Sequence changes in a minibinder against a Meloidogyne phosphatidylinositol transfer protein

The target was the phosphatidylinositol transfer protein N-terminal domain-containing protein of Meloidogyne.

Target sequence: MINAISHTTPQLVGAALFACSSTLQTPDAMLVREYRIVMPMTTAEFQIGRAFAYMETARKQTHKGEGVQIVQDEPFDNIPLCHGRYNEGQFTHKIYHLRSKIPSFVRPFVPNGLTRIHEHSWNSFPYLLTELYAPEWDENREKFSIRFETLCVGDNRGKDENALGLGSDMLKRREIVKMNIGEDNTNFRSKRAKRGPLVGNWQEKCKPCMCVYKVVTVNVRTHFPGAEKLVELEHRKINFKFHQQIFTSIDNWFGLTWDEVREQEVQLRTELDTQRAASLVTASSR

Starting binder sequence: KKKMTKEEREKVEAAADFLEAFLSIFSGDGGDFSELRRRLRERAENGNPEEVLEAIVNFFKKLF

In silico complex, binder last:
Amino acid sequence: MINAISHTTPQLVGAALFACSSTLQTPDAMLVREYRIVMPMTTAEFQIGRAFAYMETARKQTHKGEGVQIVQDEPFDNIPLCHGRYNEGQFTHKIYHLRSKIPSFVRPFVPNGLTRIHEHSWNSFPYLLTELYAPEWDENREKFSIRFETLCVGDNRGKDENALGLGSDMLKRREIVKMNIGEDNTNFRSKRAKRGPLVGNWQEKCKPCMCVYKVVTVNVRTHFPGAEKLVELEHRKINFKFHQQIFTSIDNWFGLTWDEVREQEVQLRTELDTQRAASLVTASSR
Amino acid sequence: KKKMTKEEREKVEAAADFLEAFLSIFSGDGGDFSELRRRLRERAENGNPEEVLEAIVNFFKKLF
């Protein structure tokens, strides 16, 4: 039974995929990054703010949700995660269908087995585990798997040396990335939460505080040297913007309950499905 | 500086659409691809759009 799922961060995506275009070699390219992101909020607030920021981002993107098949979306119980510390939550299994989105001039270079990417996700807040894989191309997951482990730790400023309990091999491989969401944004101040601006030594002084520990593991059989710096810079930029958005949008979500956020997620899905249905009717009338 | 043809512009946009769809799989909780899209357009407009399209094709060719 597979107990772990990885999730590729948005920031890795743009530069990493550009960098991958230069790798036809067959080196072991297992990459491990541990992000530590101090946030000026509680873990309960973060859970809500993260869901809200995700919805805001989804509303901005055209064609969101097209080609996504939800195979399973159900509660789970008695599945030990994070060394047994968490064992219940919400499991999702999604398939991302890419075939219809491939331009004709790209299609000959995309194997059929890589046009469907599977995602398993176990959400046991404050812990989240996500894994991406392509079973039709890489049946034994020997060539391609991406794993995300995220742990949100209350009253924490990013100084736990091994919050996720990584084994010795992973500790040797990891590169720690400490992220300061106050960089480049010194003016925002929340009226509702009465927090900010994030200036000076805010990471050591902010109250409440928490830290996000996020370990990204990329296991691919190819190596793309020289591109890792570009990937890291782009990844940092996207990850930084998302976590900064959680804070800068705080006046929009502060005071919401988890149930209220879940209701908004259902409403957003309905809105996007309606937009998709309307687009299909317009196209078919031609 | 070369000006893109209508056909070249359509290919750059289609390739960008596919890159965003592919990359959004790895975005998880969220991702804003507007900056990536802007950089692709600028590179195509200020450089050689055929080189941008070749880079995208080579990316997928080497990835798979």
């Amino acid at each position: 039974m597979i107990n772990a799922i990885s999730h590729t961060t948005p920031q890795l995506v743009g530069a990493a995929l550009f960098a991958c275009s230069s790798t036809l070699q067959t080196p072991d390219a297992m990459l491990v990054r541990e992000y530590r992101i101090v946030m000026p909020m509680t873990t309960a607030e973060f859970q809500i703010g993260r869901a809200f920021a995700y919805m805001e981002t989804a509303r901005k993107q055209t064609h969101k949700g097209e080609g996504v098949q939800i195979v399973q979306d159900e509660p789970f119980d008695n599945i030990p995660l994070c060394h047994g510390r968490y064992n219940e939550g919400q499991f999702t299994h999604k398939i991302y269908h890419l075939r219809s989105k491939i331009p004709s001039f790209v299609r000959p270079f995309v194997p059929n087995g890589l046009t469907r990417i599977h995602e398993h996700s176990w959400n046991s807040f404050p812990y989240l585990l996500t894994e991406l894989y392509a079973p039709e191309w890489d049946e034994n997951r020997e060539k391609f798997s991406i794993r995300f482990e995220t742990l949100c730790v209350g009253d924490n400023r990013g100084k736990d040396e091994n919050a996720l309990g990584l084994g010795s091999d992973m500790l040797k491989r990891r590169e720690i990335v400490k992220m300061n969401i106050g960089e480049d944004n010194t003016n925002f101040r929340s009226k509702r939460a009465k927090r900010g601006p994030l200036v000076g030594n805010w990471q050591e002084k902010c109250k409440p505080c928490m830290c996000v520990y996020k370990v990204v593991t990329v296991n691919v059989r190819t190596h793309f040297p020289g591109a890792e710096k570009l990937v890291e810079l782009e990844h940092r930029k996207i990850n930084f913007k998302f976590h900064q958005q959680i804070f800068t949008s705080i006046d929009n979500w502060f005071g919401l309950t988890w149930d209220e956020v879940r209701e908004q997620e259902v409403q957003l899905r309905t809105e996007l499905d309606t937009q998709r249905a309307a687009s299909l009717v317009t196209a078919s009338s031609r | 500086k070369k000006k893109m043809t209508k056909e070249e512009r359509e290919k750059v946009e289609a390739a960008a659409d596919f890159l965003e769809a592919f990359l959004s799989i790895f975005s998880g909780d969220g991702g804003d691809f507007s900056e990536l899209r802007r950089r692709l357009r600028e590179r195509a407009e200020n450089g050689n759009p055929e080189e941008v399209l070749e880079a995208i094709v080579n990316f997928f060719k080497k990835l798979f």

All structures and binding outcomes reported here were computed, and none was measured.

(1) Leucine 23, in binder helix 1 and without stable target contact, was changed to isoleucine. When this change was applied, predicted binding stayed flat. Ile23 only grazed target Ile238 in a shifted pose, so the isomer probably buried little extra surface. The starting design remained the parent sequence.

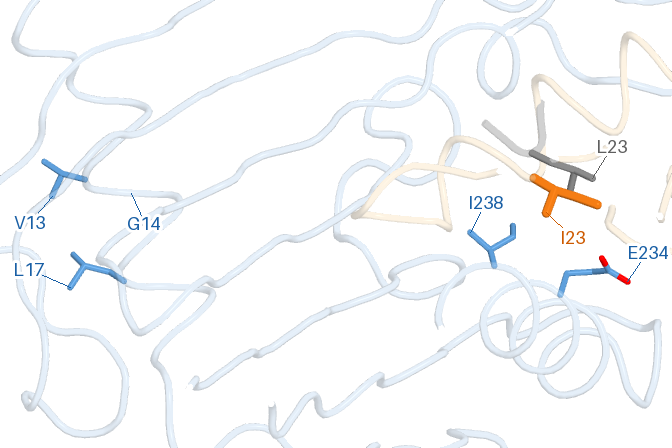
Leucine 23 (gray) to isoleucine (orange), with target residues in blue, including Glu234 and Ile238. Only one of the repeated predictions is pictured each time, with dashes for its possible hydrogen bonds; the discussion ignores those that don't recur across predictions.

(2) Phenylalanine 59 in helix 3, which brushed target Ala16, was changed to tyrosine. This left modelled binding about as it was, and the change was not kept. The binder shifted and Tyr59 lay against target Phe224 and Ala227, nonpolar partners that presumably offered its hydroxyl little.

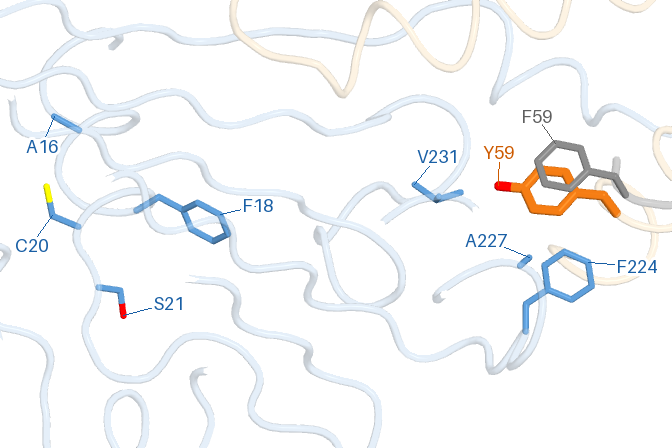
Phenylalanine 59 to tyrosine, with target Ala16, Phe224 and Ala227.

(3) Leucine 63 in helix 3, which had no consistent target partner, was changed to tyrosine. Taken alone, this mutant was predicted to bind about as tightly as the parent sequence, which was retained. Tyr63 made a backbone hydrogen bond to target Thr222 and met Phe224, Ala227 and Leu230. Binder Phe64 exchanged target Val110 for Trp137, and binder Phe18 lost target Val106, so gains and losses may have cancelled.

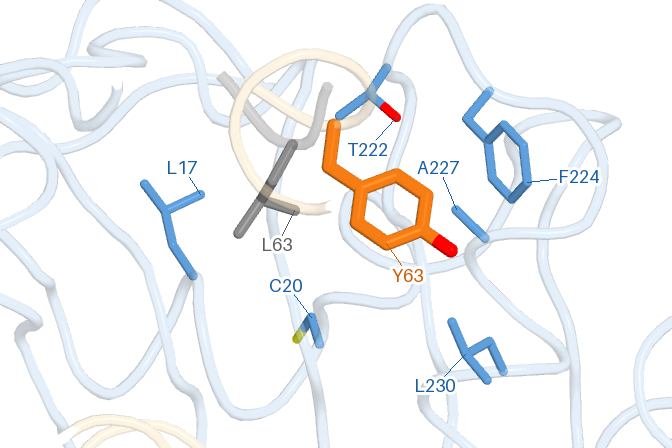
Leucine 63 to tyrosine, with target Thr222, Phe224, Ala227 and Leu230.

(4) Lysine 62 in helix 3, in marginal contact with target Cys20, was changed to arginine. After this change, the binder was expected to bind as before, and lysine was kept. Arg62 preserved the charge and rested on target Phe224 in an altered pose, apparently to little benefit.

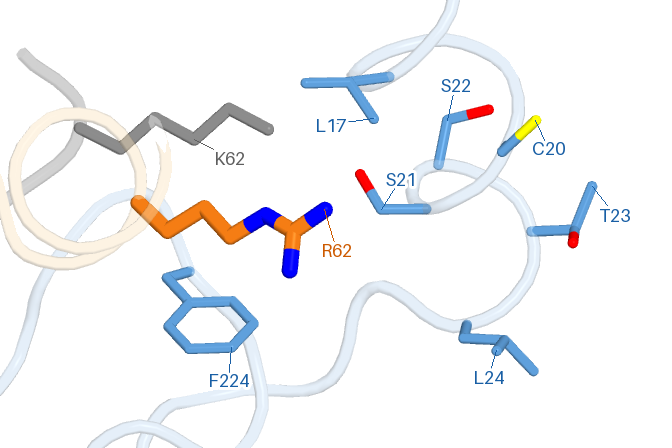
Lysine 62 to arginine, with target Cys20 and Phe224.

(5) Serine 27 in helix 1, which lacked a persistent target contact, was changed to histidine. Predicted complex formation was essentially unaffected, and the mutant was set aside. The binder moved, and His27 hydrogen-bonded to target His235 while also contacting Glu234 and Ile238. These added contacts did not explain the flat result.

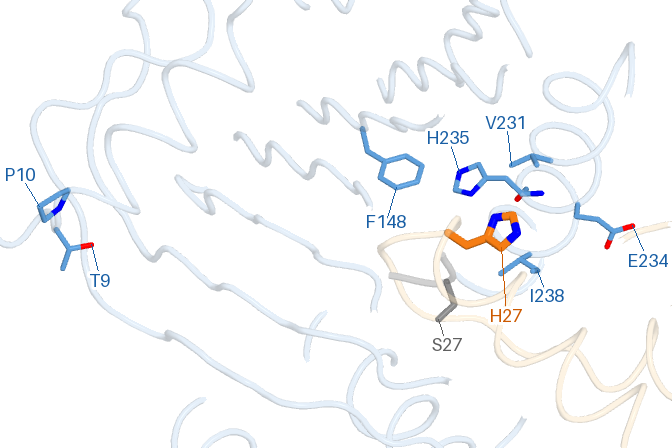
Serine 27 to histidine, with target Glu234, His235 and Ile238.

(6) Leucine 63, still without a regular target partner, was changed to phenylalanine. Under this change, computed affinity hardly moved, and leucine stayed. Phe63 contacted target Val220 and Val231 and made a backbone hydrogen bond to Thr222. Since neither aromatic residue helped, a ring here seemed to offer no net advantage.

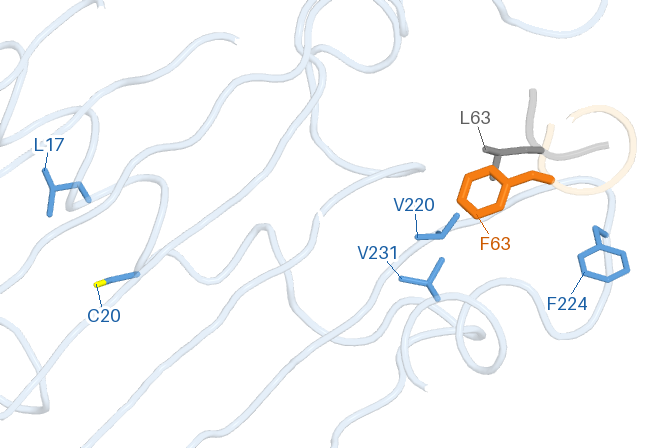
Leucine 63 to phenylalanine, with target Val220, Phe224 and Val231.

(7) Glycine 30, in the loop after helix 1 and lightly touching target Tyr54, Thr57 and Phe242, was changed to isoleucine. With this change applied, predicted binding went up, and the mutant became the parent sequence. Ile30 nestled against target Ile238 and Phe242, probably covering hydrophobic surface that glycine could not. The pose also shifted, bringing binder Ala15 onto target Phe105 and letting binder Glu20 hydrogen-bond to the backbone of target Thr62.

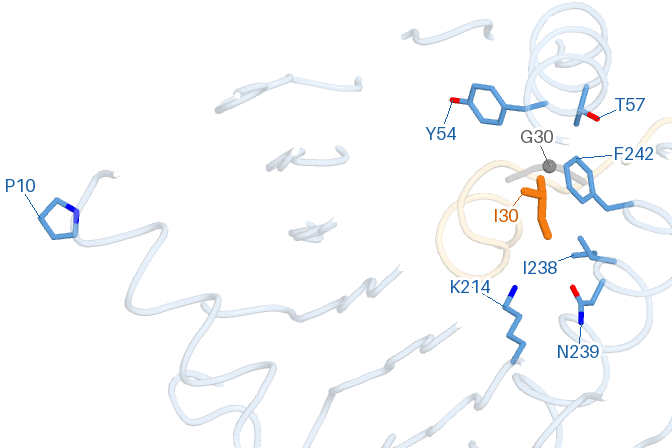
Glycine 30 to isoleucine, with target Tyr54, Ile238 and Phe242.

(8) Lysine 11 was changed to asparagine, valine 57 to isoleucine and phenylalanine 64 to leucine. Lys11 in helix 1 had contacted target Phe105, Val57 in helix 3 target Phe105 and Phe109, and the terminal Phe64 target Pro111 and Leu114. The combination weakened modelled binding and was dropped. The mutant could not be placed reliably. Poorer packing along this hydrophobic stretch was plausible, but no single change could be blamed.

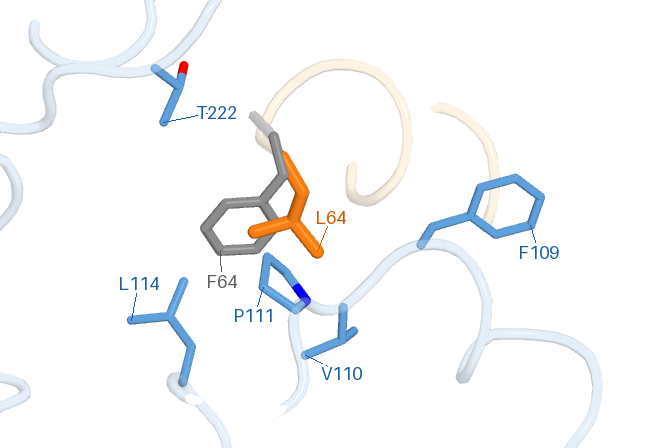
Phenylalanine 64 to leucine, overlaid on the earlier pose, with target Pro111 and Leu114.

(9) Aspartate 29 in the binder loop was changed to glycine. It had contacted target Tyr54 and formed a salt bridge with Lys94, while lying near Glu119. On its own, this change was predicted to give tighter binding than the parent sequence, and it was carried forward. Gly29 only skimmed target Tyr54 and Thr57, and in the shifted pose binder Ser24 hydrogen-bonded to target Gln61. Relief of repulsion between carboxylates, or greater backbone freedom, may have outweighed the lost salt bridge.

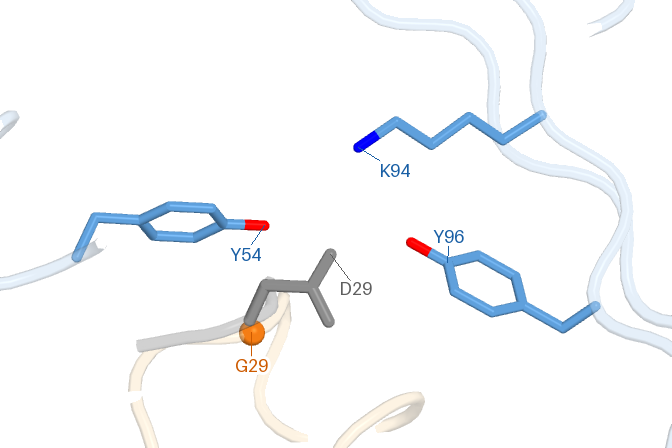
Aspartate 29 to glycine, with target Tyr54, Lys94 and Tyr96.

(10) Alanine 14 was changed to glutamine, phenylalanine 18 to arginine, alanine 21 to serine and lysine 62 to arginine. In helix 1, Phe18 had sat against target Lys101, Ile102, Pro103, Val106 and Val110, with Ala14 grazing that patch and Ala21 meeting Lys101. Binder Lys62 had contacted target Phe224. After these changes, the binder was expected to bind far more loosely, and they were discarded. No dependable pose emerged. Putting a charge into a largely nonpolar site beside target Lys101 was a likely cause, though not tested separately.

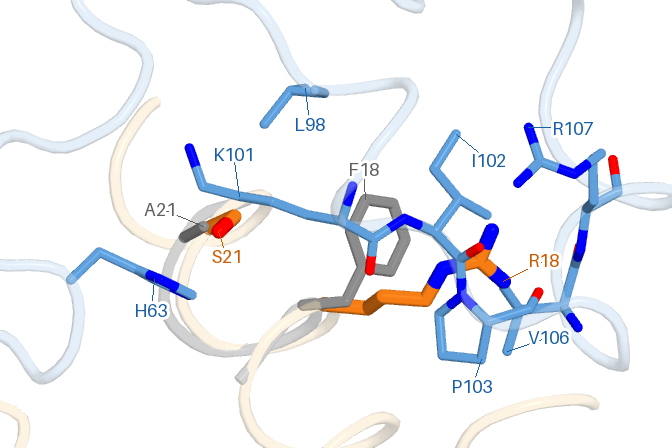
Phenylalanine 18 to arginine and alanine 21 to serine, overlaid on the earlier pose, with target Lys101, Ile102, Pro103 and Val106.

(11) Aspartate 17 was changed to serine, phenylalanine 18 to methionine, isoleucine 30 to alanine and leucine 53 to valine. Asp17 in helix 1 had brushed target Thr62, and Phe18 had covered the patch around target Ile102. Ile30 had contacted target Tyr54, Ile238 and Phe242, and Leu53 in helix 3 target Phe105. The set was predicted to disfavor complex formation strongly and was rejected. Its placement was too uncertain to assign contacts, but trimming several hydrophobic side chains together probably cost substantial packing.

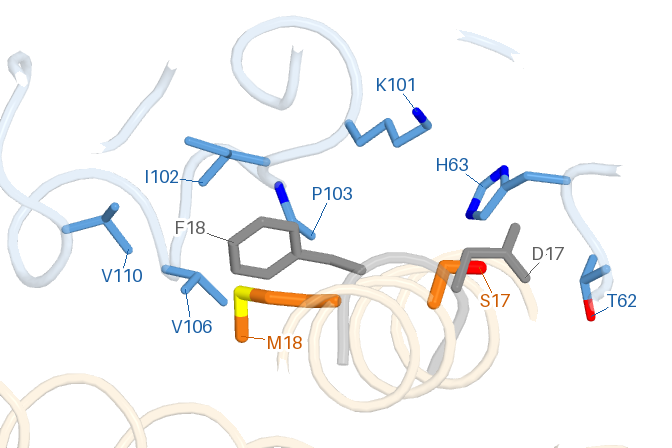
Phenylalanine 18 to methionine and aspartate 17 to serine, overlaid on the earlier pose, with target Thr62, Ile102 and Val106.

(12) Phenylalanine 26 was changed to methionine, serine 27 to asparagine and lysine 62 to asparagine. Phe26 in helix 1 had contacted target Ile117, Phe144 and Ile146, Ser27 target Ile238, and Lys62 target Phe224. Under these changes, computed affinity moved upward, and the mutant became the parent sequence. In a shifted pose, Met26 met target Phe144, Ile146 and Val231, Asn27 added a hydrogen bond to target His235, and Asn62 scarcely reached target Thr222 and Phe224. Methionine's flexibility or the new hydrogen bond may have helped, but neither was isolated.

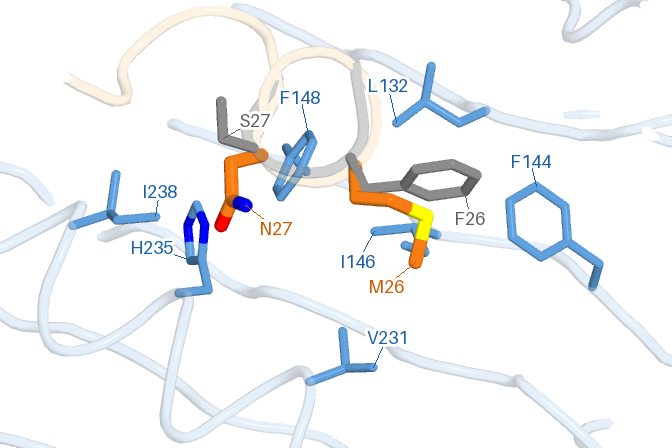
Phenylalanine 26 to methionine and serine 27 to asparagine, with target Phe144, Ile146, Val231 and His235.

(13) Valine 57, which rested on target Phe105 and Phe109, was changed to alanine. When this change was applied, predicted binding stayed level, and the parent sequence stood. Ala57 reached both rings, suggesting that a methyl group sufficed.

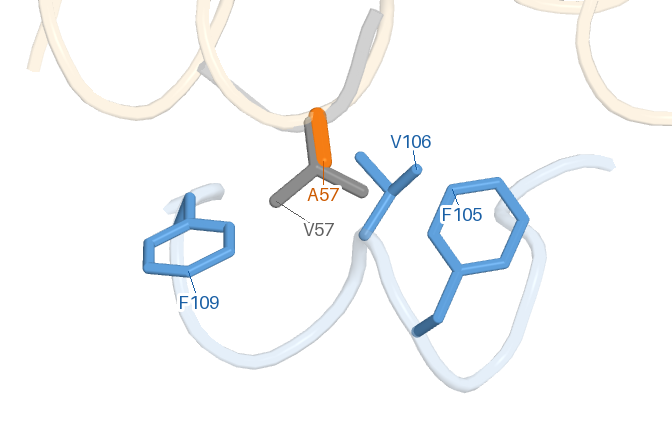
Valine 57 to alanine, with target Phe105, Val106 and Phe109.

(14) Lysine 1, at the binder's amino terminus and without lasting target contact, was changed to serine. This left modelled binding much the same and was not adopted. Ser1 likewise found no partner, probably explaining the result, although binder Asn62 settled against target Phe224 and binder Leu63 against target Thr222.

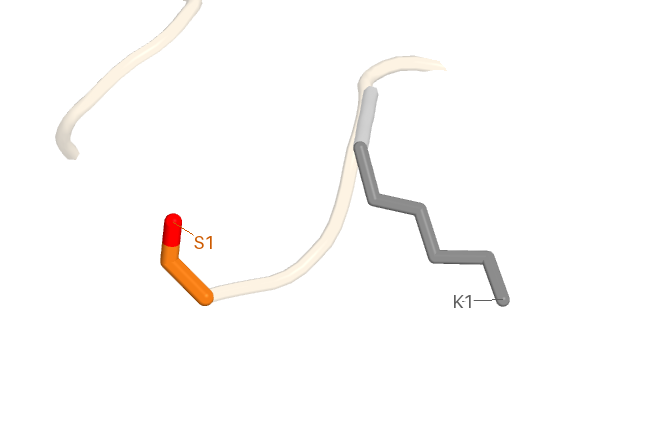
Lysine 1 to serine, with the old binder overlaid on the new pose and no target residue near enough to draw.

(15) Alanine 15 was changed to glycine, glycine 28 to asparagine, proline 49 to alanine and valine 57 to alanine. Ala15 in helix 1 had contacted target Phe105, and Gly28 in the loop had grazed target Tyr54 and Phe148. In helix 3, Pro49 had no stable target partner, while Val57 lay on target Phe105 and Phe109. Taken together, the changes were predicted to give tighter binding than the parent sequence, and all were kept. Asn28 fitted against target Thr130 and Phe148, Gly15 skimmed target Pro103 and Phe105, Ala49 remained unengaged, and Ala57 held both rings. Binder Ile56 gained target Phe105, while binder Ile25 lost target Leu98. The added loop packing may have contributed, but only the change at 57 had been tested alone, without clear effect.

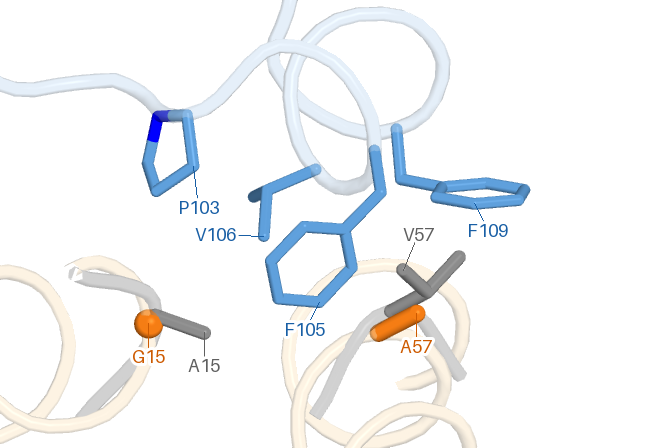
Valine 57 to alanine and alanine 15 to glycine, with target Pro103, Phe105 and Phe109.

(16) Phenylalanine 33, a loop residue lying against target Ile238, was changed to tyrosine. Afterwards, the binder was expected to bind much as before, and phenylalanine was retained. Tyr33 kept the same contact, and its hydroxyl apparently added little.

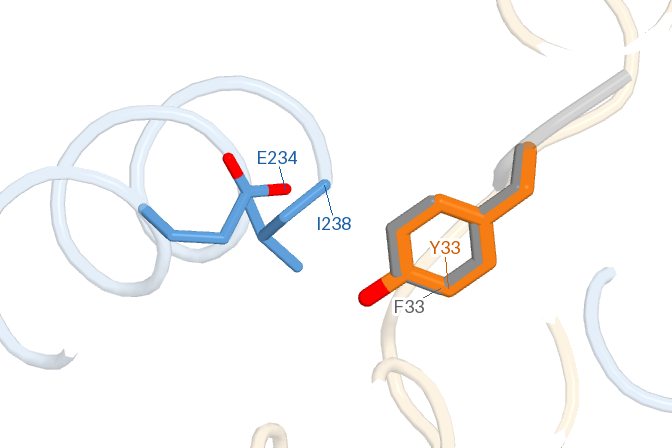
Phenylalanine 33 to tyrosine, with target Glu234 and Ile238.

The best design was mutant 15, which also carried the changes from mutants 7, 9 and 12. It was predicted to bind far better than the starting design, through a confidently modelled interface.

Final binder sequence: KKKMTKEEREKVEAGADFLEAFLSIMNNGIGDFSELRRRLRERAENGNAEEVLEAIANFFKNLF

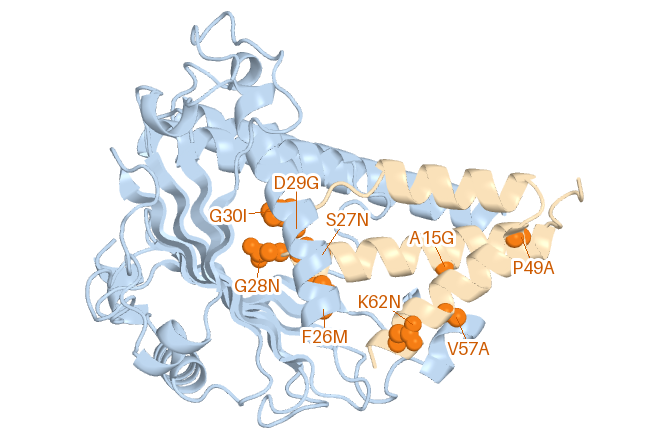
The whole final complex, with the target pale blue, the binder pale orange and side chains differing from the start as orange spheres.

Overall, the predictions favored a largely hydrophobic interface. Binder Phe18 covered the patch around target Ile102, Pro103 and Val106, and binder Phe64 met target Pro111 and Leu114. Nonpolar residues at binder positions 53, 56 and 57 lay on target Phe105, with alanine sufficient at 57. Binder Ile25 met target Tyr96 and Ile117, and binder Met26 met target Phe144, Ile146 and Val231. Polar support included hydrogen bonds from binder Glu20 and Ser24 to target Thr62 and Gln61, respectively, and a salt bridge from binder Asp32 to target Lys60.

Every predicted gain included a change within binder positions 26 to 30. The clearest preferences were a branched hydrophobic residue at 30, against target Ile238 and Phe242, and glycine over aspartate at 29. Methionine at 26 and asparagines at 27 and 28 were favored as parts of combinations. Aromatic residues at 63 and added hydroxyls at 33 or 59 brought no predicted benefit. The predictions argued against combinations that replaced the rings of Phe18 or Phe64 while also altering other packing residues.